Substitutions in a minibinder against flavodoxin

Target, flavodoxin: MKNVVVIYKSKYGSTKKYAKWLSELLSCDIFETKNINIEKVMKYDTIILGGGLYACNIAGISFLKKNYKELQKKNLVVFGVGAAPYDDEVIKKLREVNFKDELNKIPCFYCRGAWDETKMSFIDYTLCSFFKKSIAKKERQGLKPAEAPLLSGEAFDWCNKENLTPILDYIREL

Starting binder, 71 residues: GELTEEDLEDLEFLEELLEEVEEALEEDPEDAEYYSGAIIILRYMIRAIKGELSEEEYKEFYFTFFYEYFF

Co-folded model of the target and the binder:
């Protein structure tokens, strides 16, 4: 595949880490969304966009949506980075939130990122703190033990190059 | 049950934060996905404190935070 670019939007670094790994593995250019424009992106045949997830909104997807008229004939690939373990339901929600109508043809992948409360912005830490408070105040139905590590206050880093394999397989078969 | 003094303080704080995040969404479209996600979670939290969530809405709130609000 010729002329690949990775474009990413990362708040805490996990998406940036995956984007850098992809750039190295594919020997391609890499840019943050804030440092790129449609003119530069149009020089590439394949555009890979990576973003962090916020209630399944993929950070940076607006660049792709805003410029879709120009980009629609390019090879477009998107991945989201989140703290939850991979689950087919996550991909289903990502597609429902971000890929409506003509965008439904764009392949979407998921990479597990990291969780570190000591690095959270004020807003994110506040959300985390009040979520824990909500749990502590009331008994809750249906909360799965799989999320118990996130409640402990411990930091986790699940970033792994092997999570990129589905993306690499897709790109290499274009 | 009834709202405690702590619940009332928490609501005042969270409602003010929600307004600030809503203003940030309008002023910084580059981070729109982040602010939109935070607004969704904040609204669930405010309603939870007020006792306005059904059991199914509590499940959706927890699912959204654990599975859909990712860093």
């Amino acid at each position: 595949m010729k002329n690949v670019v990775v474009i990413y939007k990362s708040k805490y670094g996990s998406t940036k880490k995956y984007a850098k790994w992809l750039s190295e593995l594919l020997s391609c250019d890499i840019f943050e969304t804030k440092n790129i424009n449609i003119e530069k992106v149009m020089k590439y045949d394949t555009i890979i966009l990576g973003g962090g997830l916020y209630a399944c909104n993929i950070a940076g997807i607006s660049f792709l949506k805003k410029n879709y008229k120009e980009l629609q004939k390019k090879n477009l690939v998107v991945f989201g980075v989140g703290a939850a373990p991979y689950d087919d339901e996550v991909i289903k929600k990502l597609r429902e939130v971000n890929f409506k109508d003509e965008l439904n043809k764009i392949p979407c992948f998921y990479c597990r990122g990291a969780w570190d409360e000591t690095k959270m912005s004020f807003i994110d830490y506040t959300l985390c703190s009040f979520f824990k408070k909500s749990i502590a105040k009331k008994e809750r139905q249906g909360l799965k033990p799989a999320e118990a590590p996130l409640l402990s206050g411990e930091a986790f880093d699940w970033c792994n190059k092997e999570n990129l394999t589905p993306i690499l397989d897709y790109i290499r078969e274009l | 049950g009834e709202l405690t003094e702590e619940d009332l303080e928490d609501l005042e704080f969270l409602e003010e934060l929600l307004e600030e995040v809503e203003e940030a969404l309008e002023e910084d479209p580059e981070d729109a996905e982040y602010y939109s996600g935070a607004i969704i979670i904040l609204r669930y939290m405010i309603r939870a404190i007020k006792g306005e969530l059904s059991e199914e809405e509590y499940k959706e709130f927890y699912f959204t935070f654990f599975y859909e609000y990712f860093f």

The binder's three helices meet a target helix bearing T126, L127, F130, F131 and K133. Its tail, residues 68 to 71, lies among the target loops around Y12, Y54, A83 and W115. All structures here are computed, and every statement about binding is a prediction drawn from the modeled interface, never a measurement.

Design 1 is D31N+Y34L+E68K+F70W, and its predicted affinity is lower than that of the start, which remains the working design. N31 reduces a salt bridge with target K9 to a hydrogen bond. L34 still packs but cannot make tyrosine's hydrogen bonds to target K11 and D124. K68 only grazes the loop that glutamate rested on, and W70 packs more widely but loses a backbone hydrogen bond to target L53. Any of these losses could contribute.

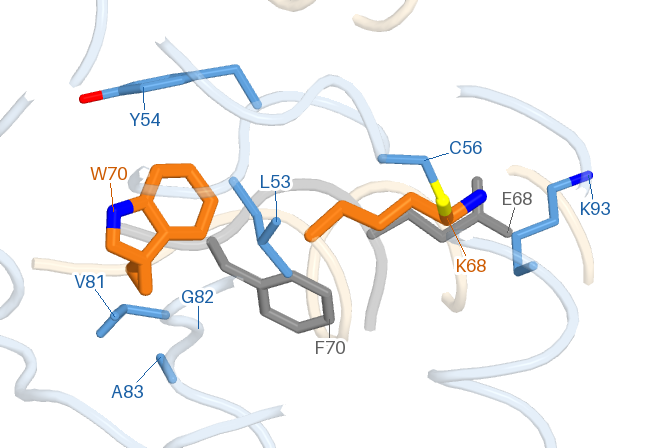
F70W and E68K near target L53, Y54, C56 and A83, with old side chains gray, new ones orange and target residues blue. Only one of the repeated predictions is pictured each time, with dashes for its possible hydrogen bonds; the text follows the consensus of the predictions, so the two can differ.

Design 2, E6Y+F61L+E68R+F70Y, is less likely to bind, by the model. Y6 gives up the salt bridge to target K133, while L61 still touches target F131. R68 gains backbone hydrogen bonds to target Y54, A55 and C56 but brings positive charge close to target K93. Y70 keeps the bond to target L53. The less favorable charge pairing may outweigh the gains.

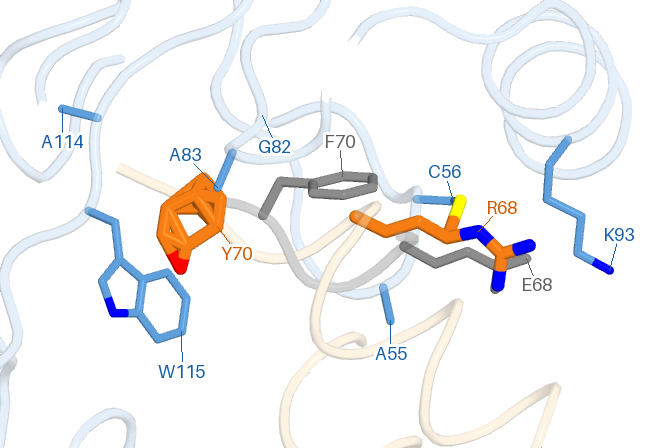
F70Y and E68R with target A55, C56, A83, K93 and W115.

With E6I+F65Y+F66Y+Y69P in design 3, predicted affinity decreases sharply. Binder F65 had packed against target W115, L127, C128 and F131, whereas Y65 finds no lasting partner here. Y66 retains only target F131, and P69 loses the ring packing and the hydrogen bond to target D124. I6 swaps a salt bridge for contact with target F130. Losing so much aromatic packing at once is a plausible cause.

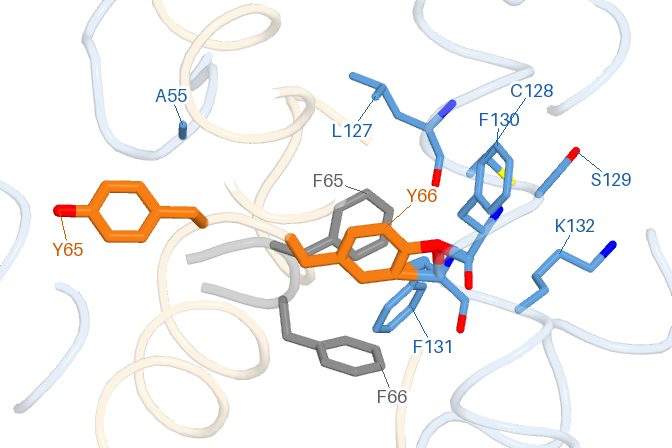
F66Y and F65Y near target L127, C128 and F131, with the old binder laid onto the new pose.

Design 4 carries Y34R+F63S, and predicted affinity is much lower. R34 touches target Y54 but no longer bonds to target K11 or D124, and the small S63 leaves target E89. The binder also shifts, and its first helix loses contact with target F122 and part of its packing on T126, so the damage may extend beyond the substituted positions.

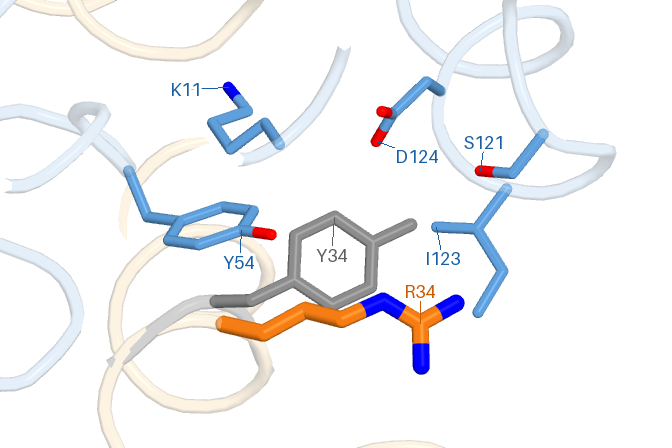
Y34R with target K11, Y54 and D124.

For design 5, D7E+F13I+Y34F+Y69Q, predicted affinity decreases. F34 preserves ring packing but lacks the hydroxyl that bonded to target K11 and D124. Q69 also leaves target D124, bonding instead to S14, L53 and Y54. On the target helix, I13 keeps F130 but loses F122 and T126, and position 7 stays peripheral. The new bonds apparently do not repay what the tyrosines and F13 supplied.

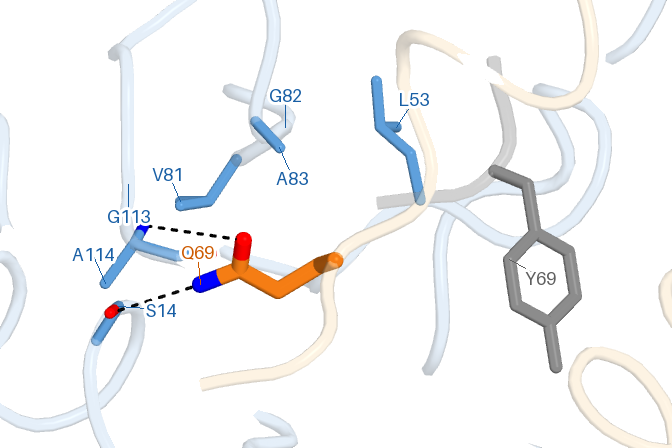
Y69Q near target S14, L53 and V81, with the old binder laid onto the new pose.

Design 6, F65V+F70I, is less likely to bind, by the model. V65 touches only target A55, leaving the hydrophobic patch around target W115 and F131. I70 reaches target W115, M120 and D124 but drops the backbone bond to L53. These smaller, branched side chains seem to replace the rings incompletely.

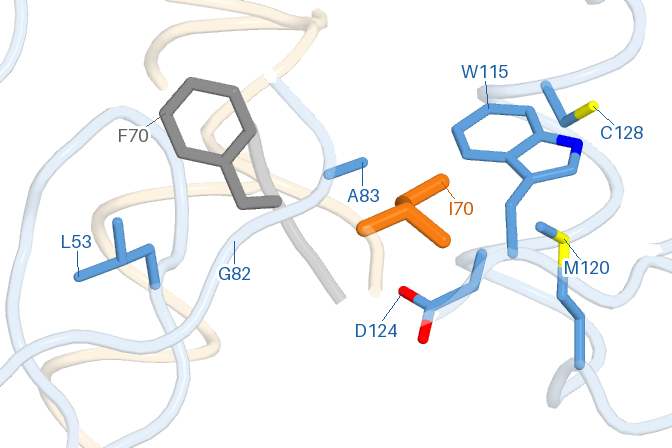
F70I with target L53, W115, M120 and D124.

In design 7, E6D+L14Q+E30L+D31N, predicted affinity is far lower. L30 and N31 remove their salt bridges to target K9, although binder E33 picks one up. D6, shorter than glutamate, no longer holds target K133. Polar Q14 leaves target F130, as do binder D10 and F13. Both charge pairing and the first helix's packing suffer, which may explain the size of the drop.

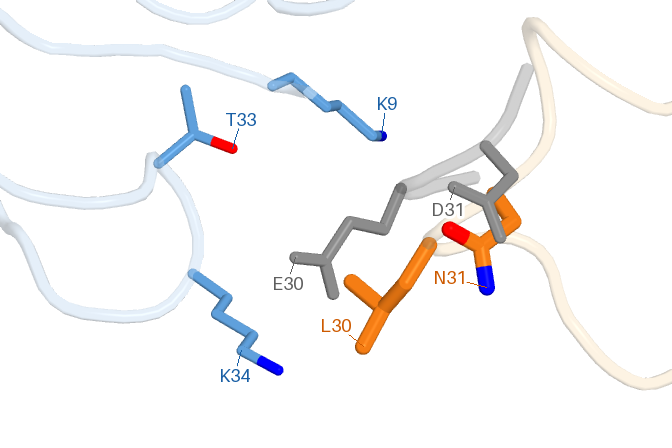
E30L and D31N with target K9, T33 and K34.

Design 8 is Y34T+E68D, and predicted affinity decreases. D68 stays against target C56 and gains a hydrogen bond to its backbone. T34 keeps only target Y54, evidently too short to span K11 and D124. That loss is the likelier cause, though neither substitution is tested alone.

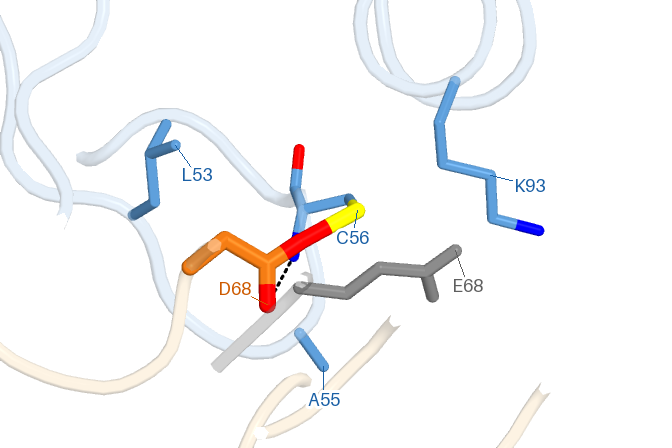
E68D with target L53, A55, C56 and K93.

Design 9, L14Y+Y34F+Y58F+F66Y, is much less likely to bind, by the model. F34 again lacks the hydroxyl bonds, and Y66 exchanges target L150 for A84. Position 58 remains marginal. The bulkier Y14 adds target T126, but binder D10 and F13 leave target F130 and binder E6 loses its salt bridge, suggesting that the first helix sits less well.

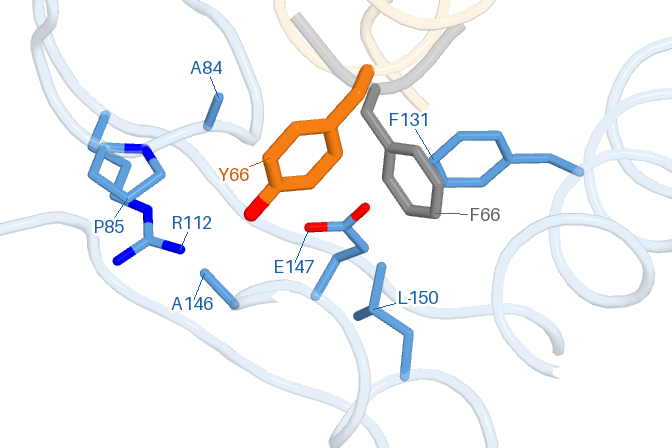
F66Y with target A84, F131, E147 and L150.

With Y62V+F70H in design 10, predicted affinity is essentially unchanged, and the start remains the working design. V62 keeps target F131 but releases S134 and I135, which binder Y58 takes over. H70 loses packing on target A83 while preserving the backbone bond to L53. Compensation by a neighbor may be why the smaller residue at 62 is tolerated.

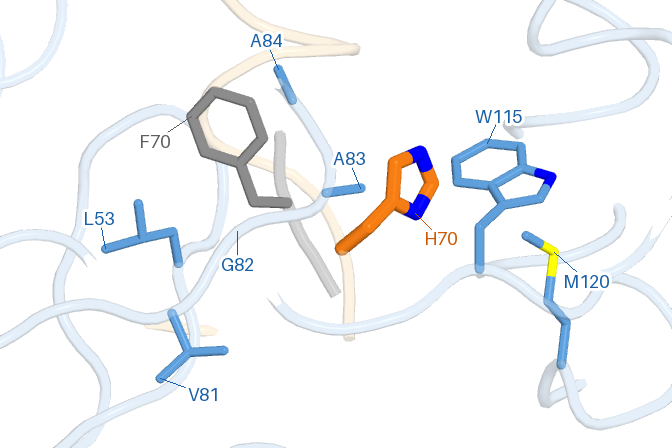
F70H with target L53, A83 and W115.

Design 11, E55H+F65N, has lower predicted affinity. Binder position 55 has little contact before or after. Small, polar N65 leaves target W115, L127, C128 and F131 and only brushes A55 and K93. Binder F66 moves onto target W115, but the lost packing at 65 is probably not made good.

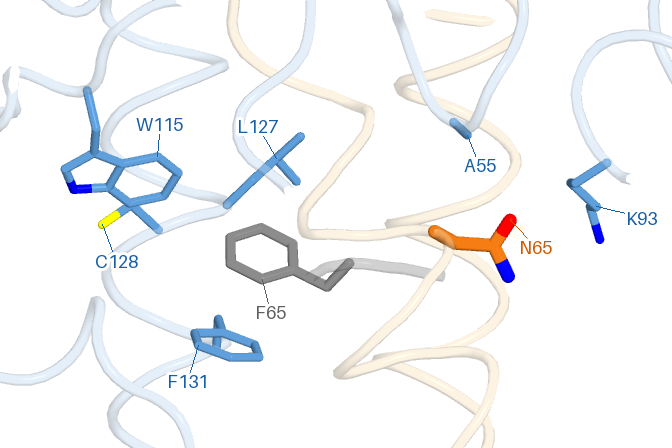
F65N with target A55, K93, W115, L127 and F131.

Design 12 is I40T+M45L, and predicted affinity increases, making it the working design. T40 touches target A55 as isoleucine did, and binder I41 now joins it. L45 keeps target L127 and F130 but gives up F131. Leucine is less flexible than methionine and may cost less to fix in place, but these small contact changes do not clearly explain the gain.

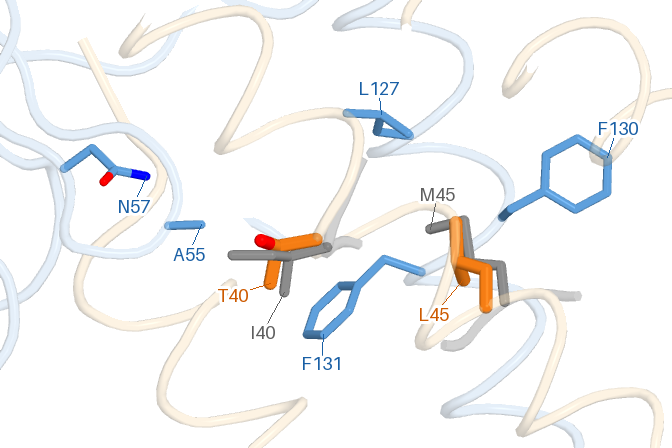
M45L and I40T with target A55, L127, F130 and F131.

Design 13 adds E6D+L14V+F63H+F65Y and is less likely to bind than design 12, by the model. D6 loses target K133, while V14 stays on target F130. H63 trades packing on target E89, V90 and K93 for a hydrogen bond to E147. Y65 leaves the W115 patch for target A55 and K93. The pose shifts, and salt bridges to target K137 and K138 also go, so no single substitution can be blamed.

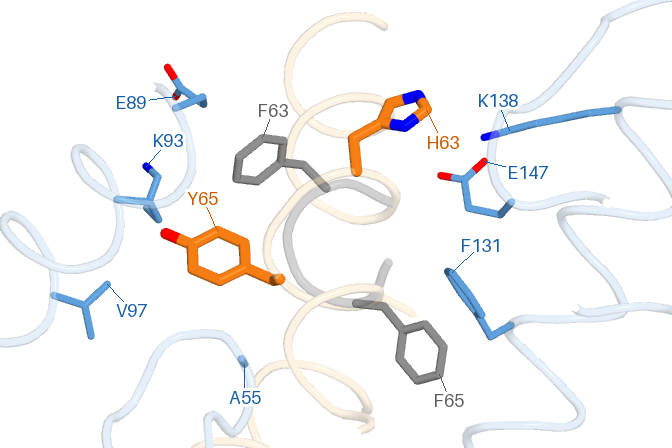
F65Y and F63H with target A55, E89, K93, F131 and E147.

Design 14 adds D7M+A38I+I41W+F70L to design 12, and predicted affinity decreases steeply. The larger I38 and W41 gain packing on target I123 and Y54, respectively, but binder L45 loses target L127, perhaps through crowding. M7 cannot keep the salt bridge that D7 makes to target K137 in the working design. L70 also leaves target W115, where F70 rests in that model.

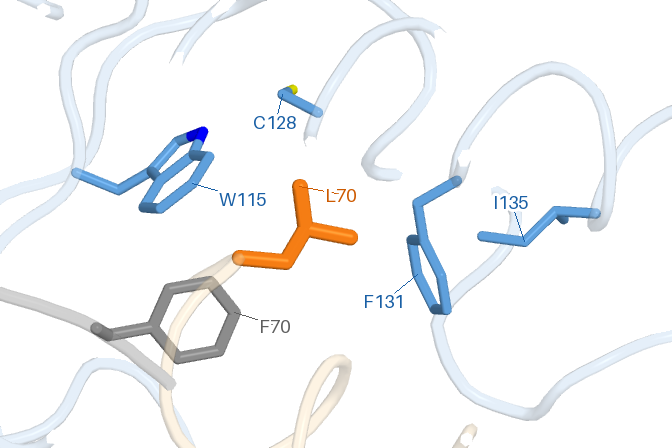
F70L near target W115, C128 and F131, with the old binder laid onto the new pose.

Design 15 adds S36T+Y62V+F65Y+F71D to design 12, and predicted affinity is higher, so it becomes the working design. Binder F71 had packed on target Y12, A114, W115 and M120. D71 instead hydrogen-bonds to the side chains of target S10, T15 and Y54 and the backbone of K11, Y12, S14 and T15. Such a cluster of donors at the start of a helix suits a carboxylate.

T36 settles against target N57, and V62 packs on target F131, A148 and P149 while binder Y58 again covers S134 and I135. Y65 hydrogen-bonds to target K93, with binder F66 occupying the W115 patch. D71 is an attractive explanation, but it is not isolated, and the mixed results with F65Y suggest that its effect depends on its neighbors.

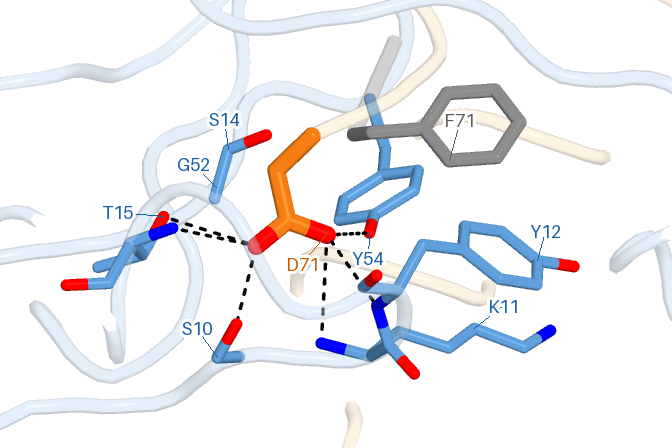
F71D with target S10, K11, Y12, S14, T15 and Y54.

Design 16 adds Y67F+D71K to design 15, and predicted affinity is much lower. K71 loses aspartate's whole hydrogen-bond network and merely packs on target G52, V81, G82 and A83. Lysine is itself a donor and poorly matches a site lined with donors. F67 keeps target L150 and gains F131 but leaves A83, A84, P85 and P149, so it may share responsibility.

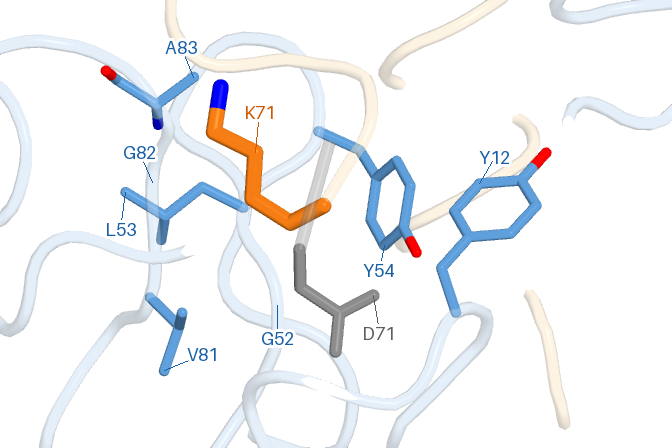
D71K with target Y12, G52, Y54, V81 and A83.

Design 15 is the best overall, with a confidently modeled interface and predicted affinity far higher than at the start. It carries S36T+I40T+M45L+Y62V+F65Y+F71D.

Final binder: GELTEEDLEDLEFLEELLEEVEEALEEDPEDAEYYTGAITILRYLIRAIKGELSEEEYKEFVFTYFYEYFD

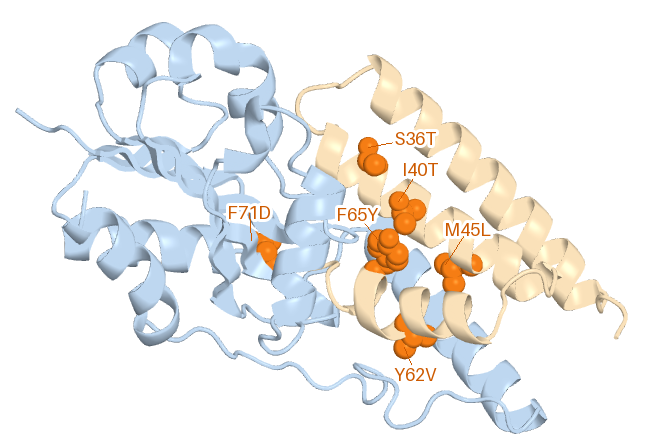
The final complex, with the target pale blue, the binder pale orange and side chains that differ from the start as orange spheres.

The predictions favor a binder that combines hydrophobic cover with well-placed polar groups, although most positions were changed only in combination. Binder F13, L14, I41, L42, L45, F61 and V62 cover the target's L127, F130 and F131 face, and F66 and F70 pack around target W115. Tyrosines suit 34 and 69, where they both pack and bond to target D124, and Y67 lies against target A83 to P85. Position 65 favors an aromatic ring, with tyrosine succeeding only in the final combination.

Acidic side chains are favored at binder 6, 7, 10 and 31, opposite target K133, K137 and K9. E33 and E68 bond to the target stretch from Y54 to S62, and D71 fits the donors from target S10 to T15. The predictions argue against lysine at 71, basic residues at 68, small residues at 65, tyrosine at 66, shortening E6, losing the hydroxyl at 34, and adding bulk at 38 and 41 together.